The target is a bacterial mRNA interferase.

Target sequence: MERGEVWWADLGEPDGSEPGYRRPVVIVQSDAFNRSRLRTVIVVVLMTNLRLLDAPGNVLISAKASGLSRDSVANVSQLVTLDRDFLIERAGRLRGQPLKDLENGLRLVLDL

Starting nanobody, numbered sequentially: QVQLVESGGGLVQAGGSLRLSCAASGRTSSTDTMGWFRRAPGKEREFVATIYWKDGRTFYTDSVKGRFTISRDHAKNTVSLQMNSLRPEDTAVYYCAAMDDEYAGRLVREYEYWGQGTRVTVSA

Modelled complex:
Amino acid sequence: MERGEVWWADLGEPDGSEPGYRRPVVIVQSDAFNRSRLRTVIVVVLMTNLRLLDAPGNVLISAKASGLSRDSVANVSQLVTLDRDFLIERAGRLRGQPLKDLENGLRLVLDL
Amino acid sequence: QVQLVESGGGLVQAGGSLRLSCAASGRTSSTDTMGWFRRAPGKEREFVATIYWKDGRTFYTDSVKGRFTISRDHAKNTVSLQMNSLRPEDTAVYYCAAMDDEYAGRLVREYEYWGQGTRVTVSA
Repeated sequence: MERGEVWWADLGEPDGSEPGYRRPVVIVQSDAFNRSRLRTVIVVVLMTNLRLLDAPGNVLISAKASGLSRDSVANVSQLVTLDRDFLIERAGRLRGQPLKDLENGLRLVLDL
Repeated sequence: QVQLVESGGGLVQAGGSLRLSCAASGRTSSTDTMGWFRRAPGKEREFVATIYWKDGRTFYTDSVKGRFTISRDHAKNTVSLQMNSLRPEDTAVYYCAAMDDEYAGRLVREYEYWGQGTRVTVSA
């Protein structure tokens, strides 16, 4: 798995006892860490509530860019650490400007 | 400005049934996901069931599968929870929740709008 990939993930209990609820996330962890033995991955949650674009740093992700059926918002304030086993199915990969915009939104929210 | 009002709670013997209802008002046409959570005494709210408003998909926590049924009524703008074969461990305050997001699931933090709760007590 690589930075910018869009995955369906189960954000349930950390023990992973209830598969079946899925929502899309974007991997924002660097590829050096993705290739490591680290059991976890850092992601940003995608949401369909487009009013969230009013929050600074949030990014519109088109259905075409994400491989999802709906436009969504990358909610940079929902930066989540998941066990890798919670990533269920790859939907696509952000490239080019959408990925750059997400990276800039993360820099804004993290003050980097 | 979505308001959620639960009704239908009460006292019932184990093995009995209750039907909870949640009326949504305000600008609820933009609400994409609705669900039920519950809080037993001394515990945090836990997921019970969710229904996707537009297509009717449903999800249930394991302990209620086969006993509870969530349903929606577009005309009345309501969501209901039919609870059958009730057990004492189902005793809780039941909350209706809603989120204007297609992917809201089983986590409390995924829901923005909440009702005041309706108490269900299941006696042995």

All structures and binding changes described here are computed predictions, not measurements.

## Variant 1: Y113F

Would Y113F in the binder be a gain or a loss for binding?

Prediction: Neither. This CDR3 position makes no lasting contact with the target as tyrosine or as phenylalanine, so the hydroxyl probably has little to contribute. The starting design remains the best so far.

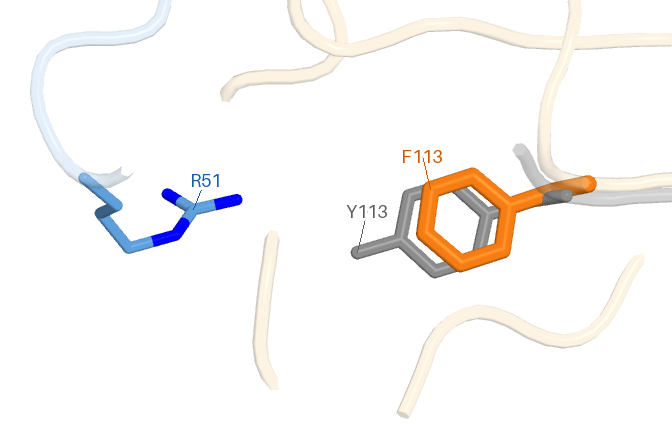
Y113F, with the old side chain in gray, the new one in orange and target R51 in blue. Here and below, any dashes link polar atoms that lie close in one sampled model; some don't hold up in repeat predictions, and the text doesn't count them.

## Variant 2: M99G

Should M99G be a priority when choosing binders to make?

Prediction: Not particularly; modelled binding is about the same. In CDR3, methionine only grazes target M47, and glycine has no regular partner. So marginal a contact appears dispensable. The swap is not kept.

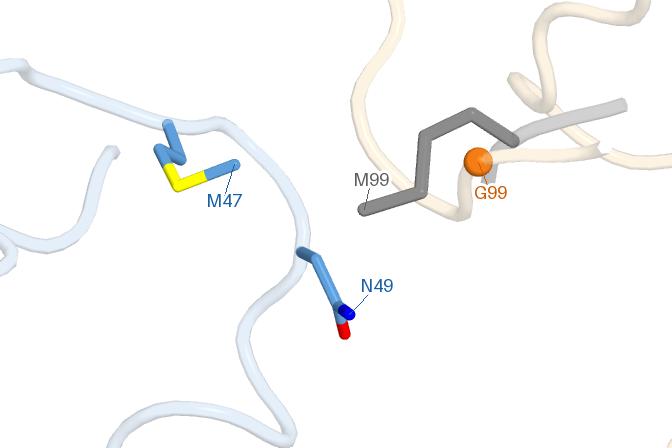
M99G with target M47 and N49.

## Variant 3: Y52K, F59Y, E110F

Do Y52K, F59Y and E110F together leave the target bound more firmly?

Prediction: Yes, more firmly in the model. In CDR3, E110 forms a salt bridge with target R23, whereas F110 rests against target L11, R23, V45 and M47. An aromatic ring plausibly suits this largely nonpolar patch, which includes arginine's hydrocarbon stem.

In CDR2, Y59 keeps phenylalanine's contact with target Y21 and adds G20, while binder position 52 has no stable contact before or after. This variant cannot divide the credit among the swaps. All three are carried forward.

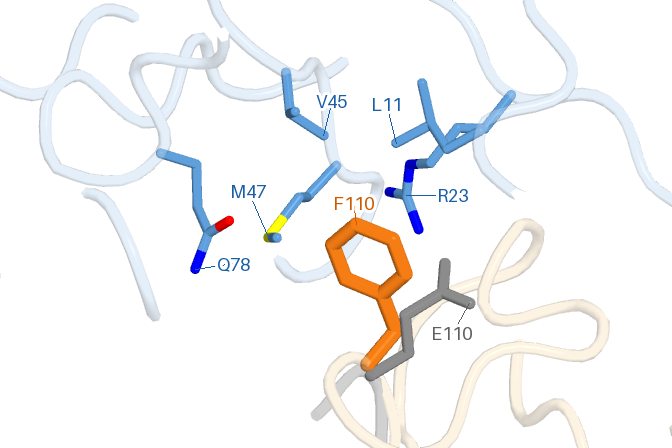
E110F with target L11, R23, V45, M47 and Q78.

## Variant 4: D101F, Y103N, R106F

How does the CDR3 combination of D101F, Y103N and R106F look for binding?

Prediction: Very poor; computed binding deteriorates sharply. Beforehand, binder D101 pairs with the charge of target R23, touches M47 and hydrogen-bonds to T48. Binder Y103 lies against target W8, R23, P24 and T48, and binder R106 forms salt bridges with target D10 and E13 while touching G12 and Y21.

The variant cannot be placed reliably on the target, so its contacts are unknown. Removing two matched charges and a broadly packed ring probably costs too much, though no single swap can be blamed. None is kept.

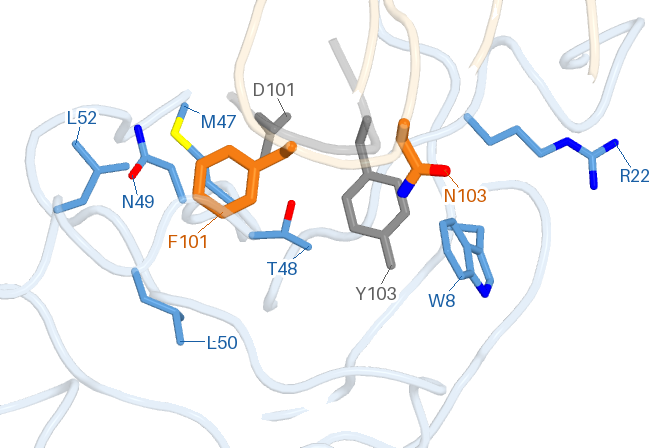
D101F and Y103N laid onto the earlier design's pose, with target residues including W8, M47 and T48.

## Variant 5: Y59R

Is Y59R an improvement on the best design so far?

Prediction: No, a step backward. In CDR2, tyrosine sits against target G20 and Y21. Arginine retains Y21 and gains a salt bridge with target E13, but gives up G20. In the binder framework, F47 loses its contact with target Y21, and K65 its salt bridge with target E18. The new charge pair apparently cannot repay these losses, and Y59 stays.

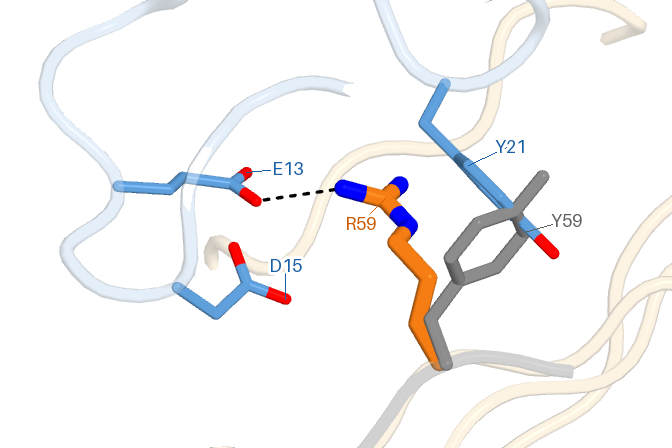
Y59R, with the old binder laid onto the new pose, beside target E13, D15 and Y21.

## Variant 6: F110L

Would F110L be a gain or a loss for binding?

Prediction: Neither one. Leucine touches target R23 and Q78, giving up the ring's contacts with L11, V45 and M47, while binder A104 gains a backbone hydrogen bond to target R23. A smaller nonpolar side chain seems acceptable in this part of CDR3, perhaps because the new contacts offset the lost ones. F110 stays.

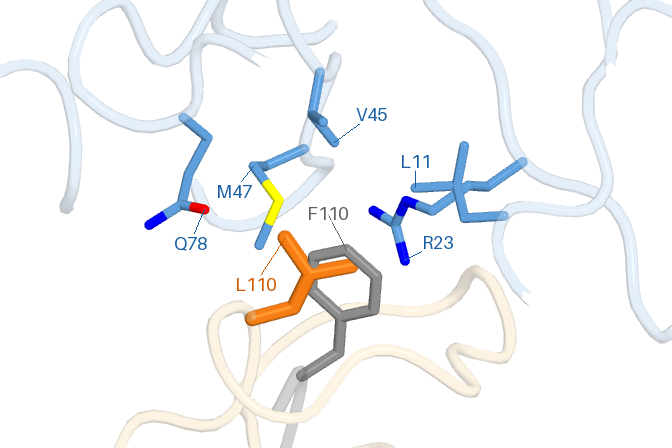
F110L with target L11, R23, V45, M47 and Q78.

## Variant 7: D32E

Does D32E deserve priority among the binders to make?

Prediction: Yes; expected binding rises. In CDR1, aspartate has no consistent partner, but glutamate forms a salt bridge with target R70. The charge is the same, so the extra methylene probably supplies the necessary reach. Binder S30 also gains a hydrogen bond to target R51, although binder R27 now sits near that same positive charge. D32E is carried forward.

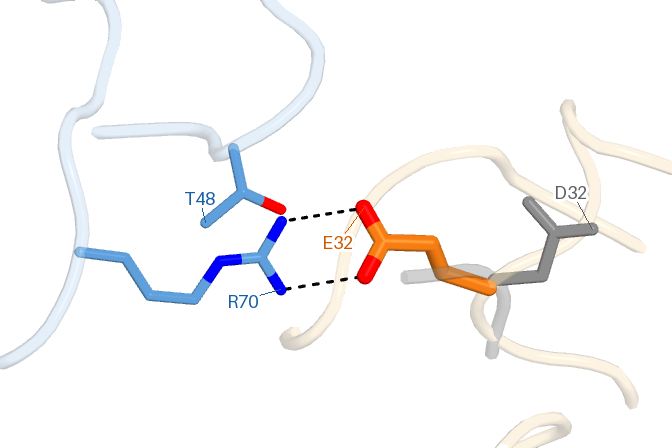
D32E with target T48 and R70.

## Variant 8: M99S

Does the M99S variant hold the target more firmly than the best design so far?

Prediction: Yes, a firmer hold is expected. Methionine at this CDR3 position only brushes target N49, and serine makes no persistent contact. The contacts do not explain the gain, and small size alone is a doubtful reason, since glycine makes no difference in the starting design. M99S is carried forward.

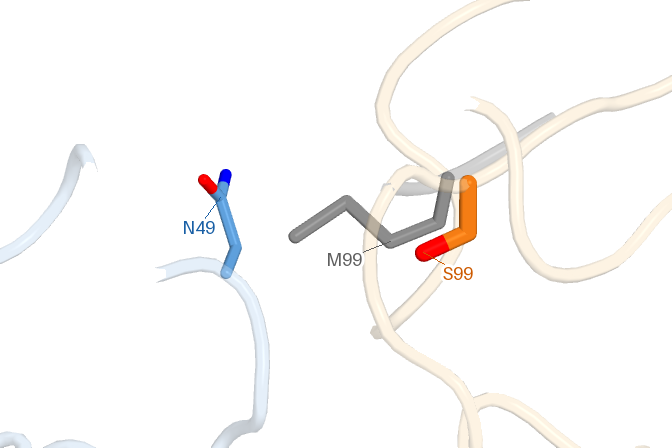
M99S with target N49.

## Variant 9: Y59R

How does Y59R look now that the binder carries E32 and S99?

Prediction: Poor; modelled binding deteriorates. Tyrosine here lies against target E18, G20 and Y21, and arginine retains only Y21. Binder K65 gains a salt bridge with target E18, but binder D62 brings a like charge near that residue too. Arginine has now fared worse in two backgrounds, suggesting that the ring fits this surface better than a flexible, charged chain. Y59 stays.

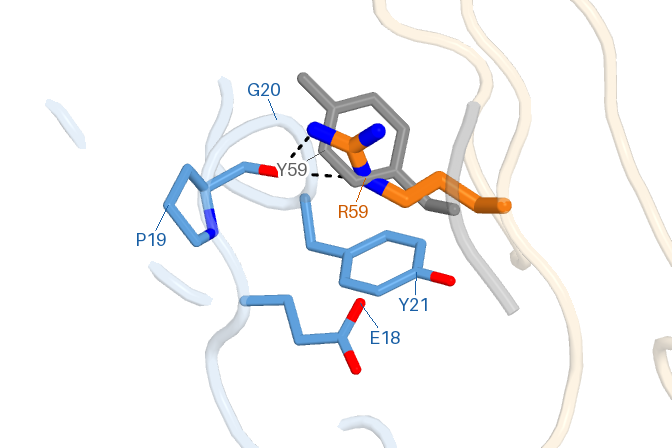
Y59R with target E18, P19, G20 and Y21.

## Variant 10: R106H

Does R106H improve on the best design so far?

Prediction: No, the two are roughly equal. In CDR3, arginine's salt bridges with target D10 and E13 give way to a histidine hydrogen bond with D10. Both side chains touch target G12 and Y21, although binder Y59 loses its own contact with Y21. Packing plus a polar link to D10 may be enough here. The swap is not kept.

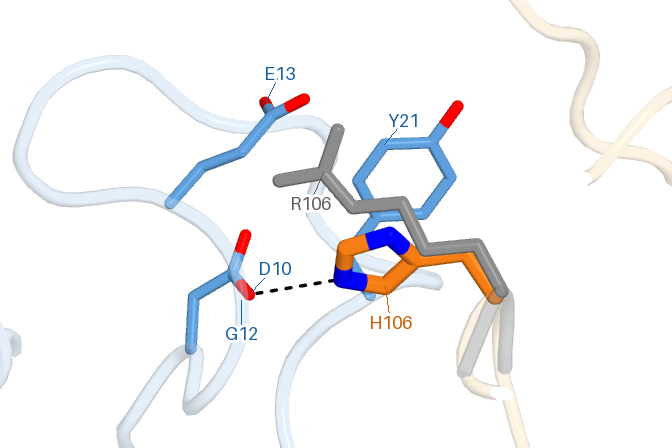
R106H with target D10, G12, E13 and Y21.

## Variant 11: D100H

Is D100H a gain or a loss for binding?

Prediction: Neither. Aspartate and histidine both rest against target N49. That contact survives the change in shape and charge, which suggests that this CDR3 position does not require an acid. D100 stays.

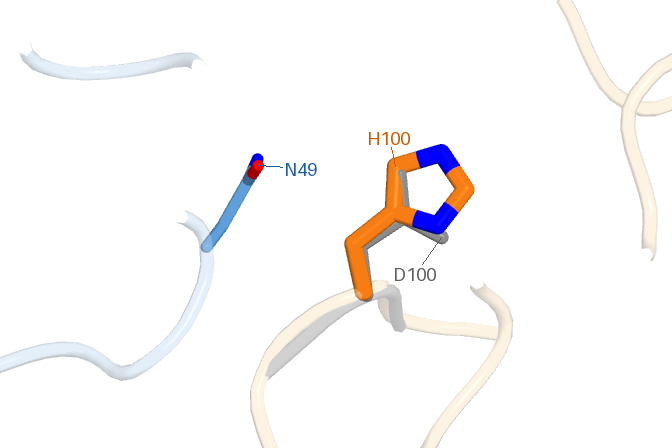
D100H with target N49.

## Variant 12: Y59A, D100Q, Y103E

Should a binder with Y59A, D100Q and Y103E be prioritized?

Prediction: No; computed binding falls steeply. Binder A59 keeps target G20 but loses E18 and Y21. Binder E103 preserves tyrosine's contacts with target W8, R23 and P24 but loses T48, while binder Q100 adds a hydrogen bond to target N49. Elsewhere, binder R106 loses its salt bridge with target E13, although binder K65 and E102 gain contacts with target E18 and R70, respectively.

Removing two rings and placing a charge beside nonpolar W8 and P24 is a plausible cause, but the effects are not separated. None of the swaps is kept.

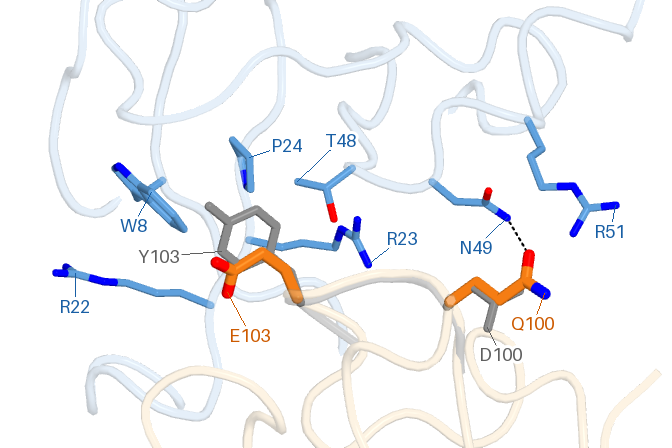
Y103E and D100Q with target residues including W8, R23, P24, T48 and N49.

## Variant 13: K54S, D100E, F110L

Do K54S, D100E and F110L leave the target bound more firmly?

Prediction: No, far less firmly in the model. In CDR2, S54 removes a positive charge near target R70. Binder E100 still touches target N49 and adds a hydrogen bond to it, plus a salt bridge with target R51. Binder L110 keeps target R23 and M47 but loses L11 and V45, and binder Y59 loses target E18.

The contacts do not readily explain so large a drop: two swaps look helpful, and F110L alone is neutral in an earlier background. The combination is set aside.

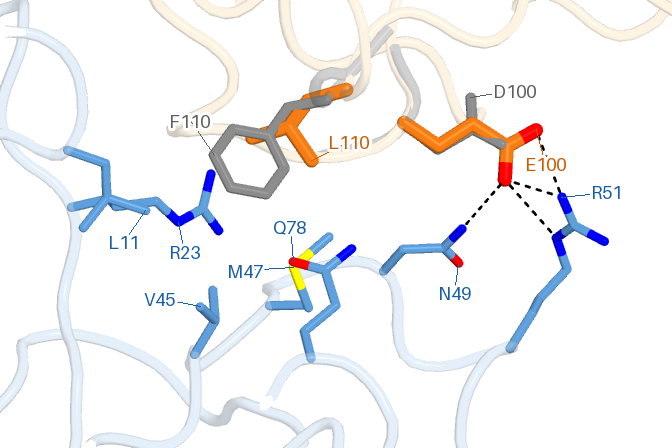
F110L and D100E with target residues including L11, R23, V45, M47, N49 and R51.

## Variant 14: Y59F, D100G, D101Y

How do Y59F, D100G and D101Y look for binding?

Prediction: Very poor; expected binding is much weaker. Before the swaps, binder Y59 touches target E18, G20 and Y21, binder D100 touches target N49, and binder D101 engages target R23, M47 and the T48 backbone. Afterward, there is no trustworthy placement from which to read contacts.

As in variant 4, a bulky ring replaces D101, which hints that this small acid matters. Both variants include other swaps, however, and glycine could also loosen CDR3. Nothing is carried forward.

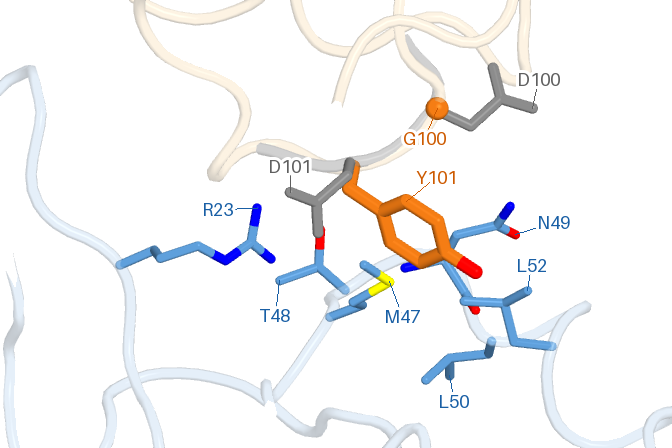
D101Y and D100G laid onto the earlier design's pose, with target residues including R23, M47, T48 and N49.

## Variant 15: F110D

Is F110D an improvement on the best design so far?

Prediction: No, a step backward. Aspartate trades the ring's packing against target L11, R23, V45 and M47 for a salt bridge with R23. Binder Y103 loses its backbone hydrogen bond to target R23, while binder E102 gains packing against target R70. Since leucine alone is tolerated, this patch appears to prefer nonpolar coverage to a charge partner. F110 stays.

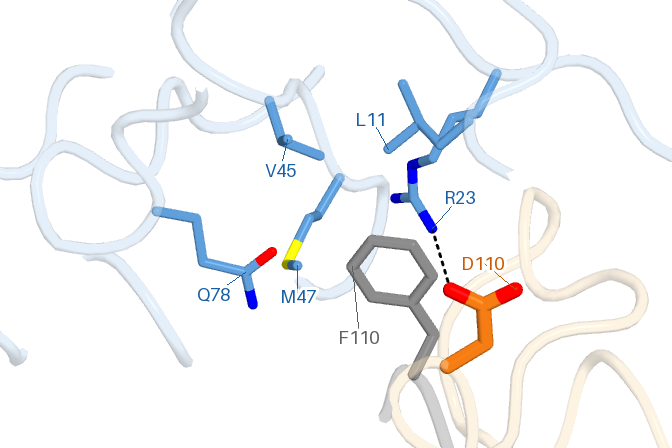
F110D with target L11, R23, V45, M47 and Q78.

## Variant 16: R27Q

Would R27Q bring a gain or a loss in binding?

Prediction: Neither one. In CDR1, arginine sits near the like charge of target R51, and glutamine has no settled contact. Any repulsion is probably mild, perhaps because water screens it. The swap is not kept.

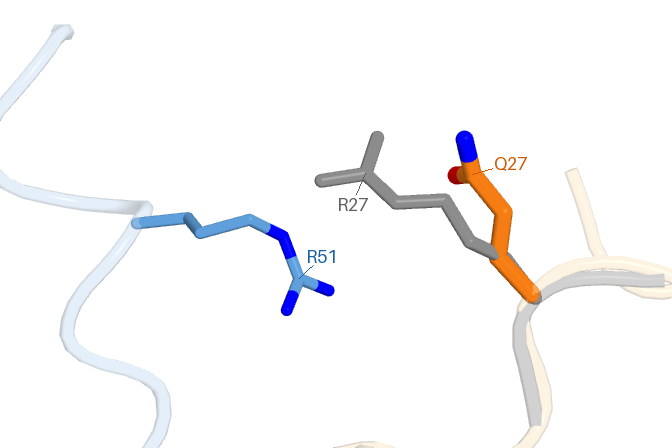
R27Q with target R51.

## What the target wants

The best design overall is variant 8, which carries D32E, Y52K, F59Y, M99S and E110F. It is predicted to bind far better than the start, and its interface is modelled with confidence.

Final sequence: QVQLVESGGGLVQAGGSLRLSCAASGRTSSTETMGWFRRAPGKEREFVATIKWKDGRTYYTDSVKGRFTISRDHAKNTVSLQMNSLRPEDTAVYYCAASDDEYAGRLVRFYEYWGQGTRVTVSA

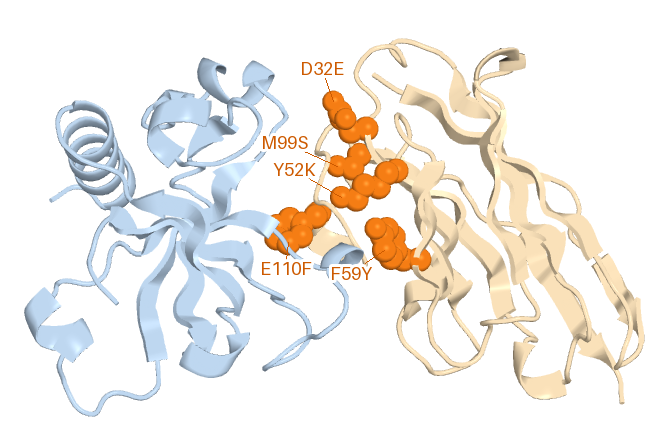
The final complex, with the target in pale blue, the binder in pale orange and the side chains that differ from the start as orange spheres.

CDR3 carries most of the modelled interface. The predictions favor a nonpolar side chain at binder position 110, with phenylalanine covering target L11, R23, V45 and M47. They also favor keeping binder D101 against target R23 and T48, and binder Y103 against target W8 and P24, although that evidence comes only from combined swaps. Binder position 106 accepts arginine or histidine beside target D10. Binder E102 and L107 also make contacts but are untested.

Outside CDR3, the predictions favor tyrosine at binder position 59 against target G20 and Y21, and glutamate at 32 to reach target R70. Back in CDR3, serine is preferred to methionine at 99 without an evident contact to explain it. The single swaps tried at binder positions 27, 100 and 113 make little difference.

The predictions argue against arginine at 59 and aspartate at 110, where even a new salt bridge fails to make up for lost packing. They also advise against assuming that a swap tolerated alone, such as F110L, will be safe in combination.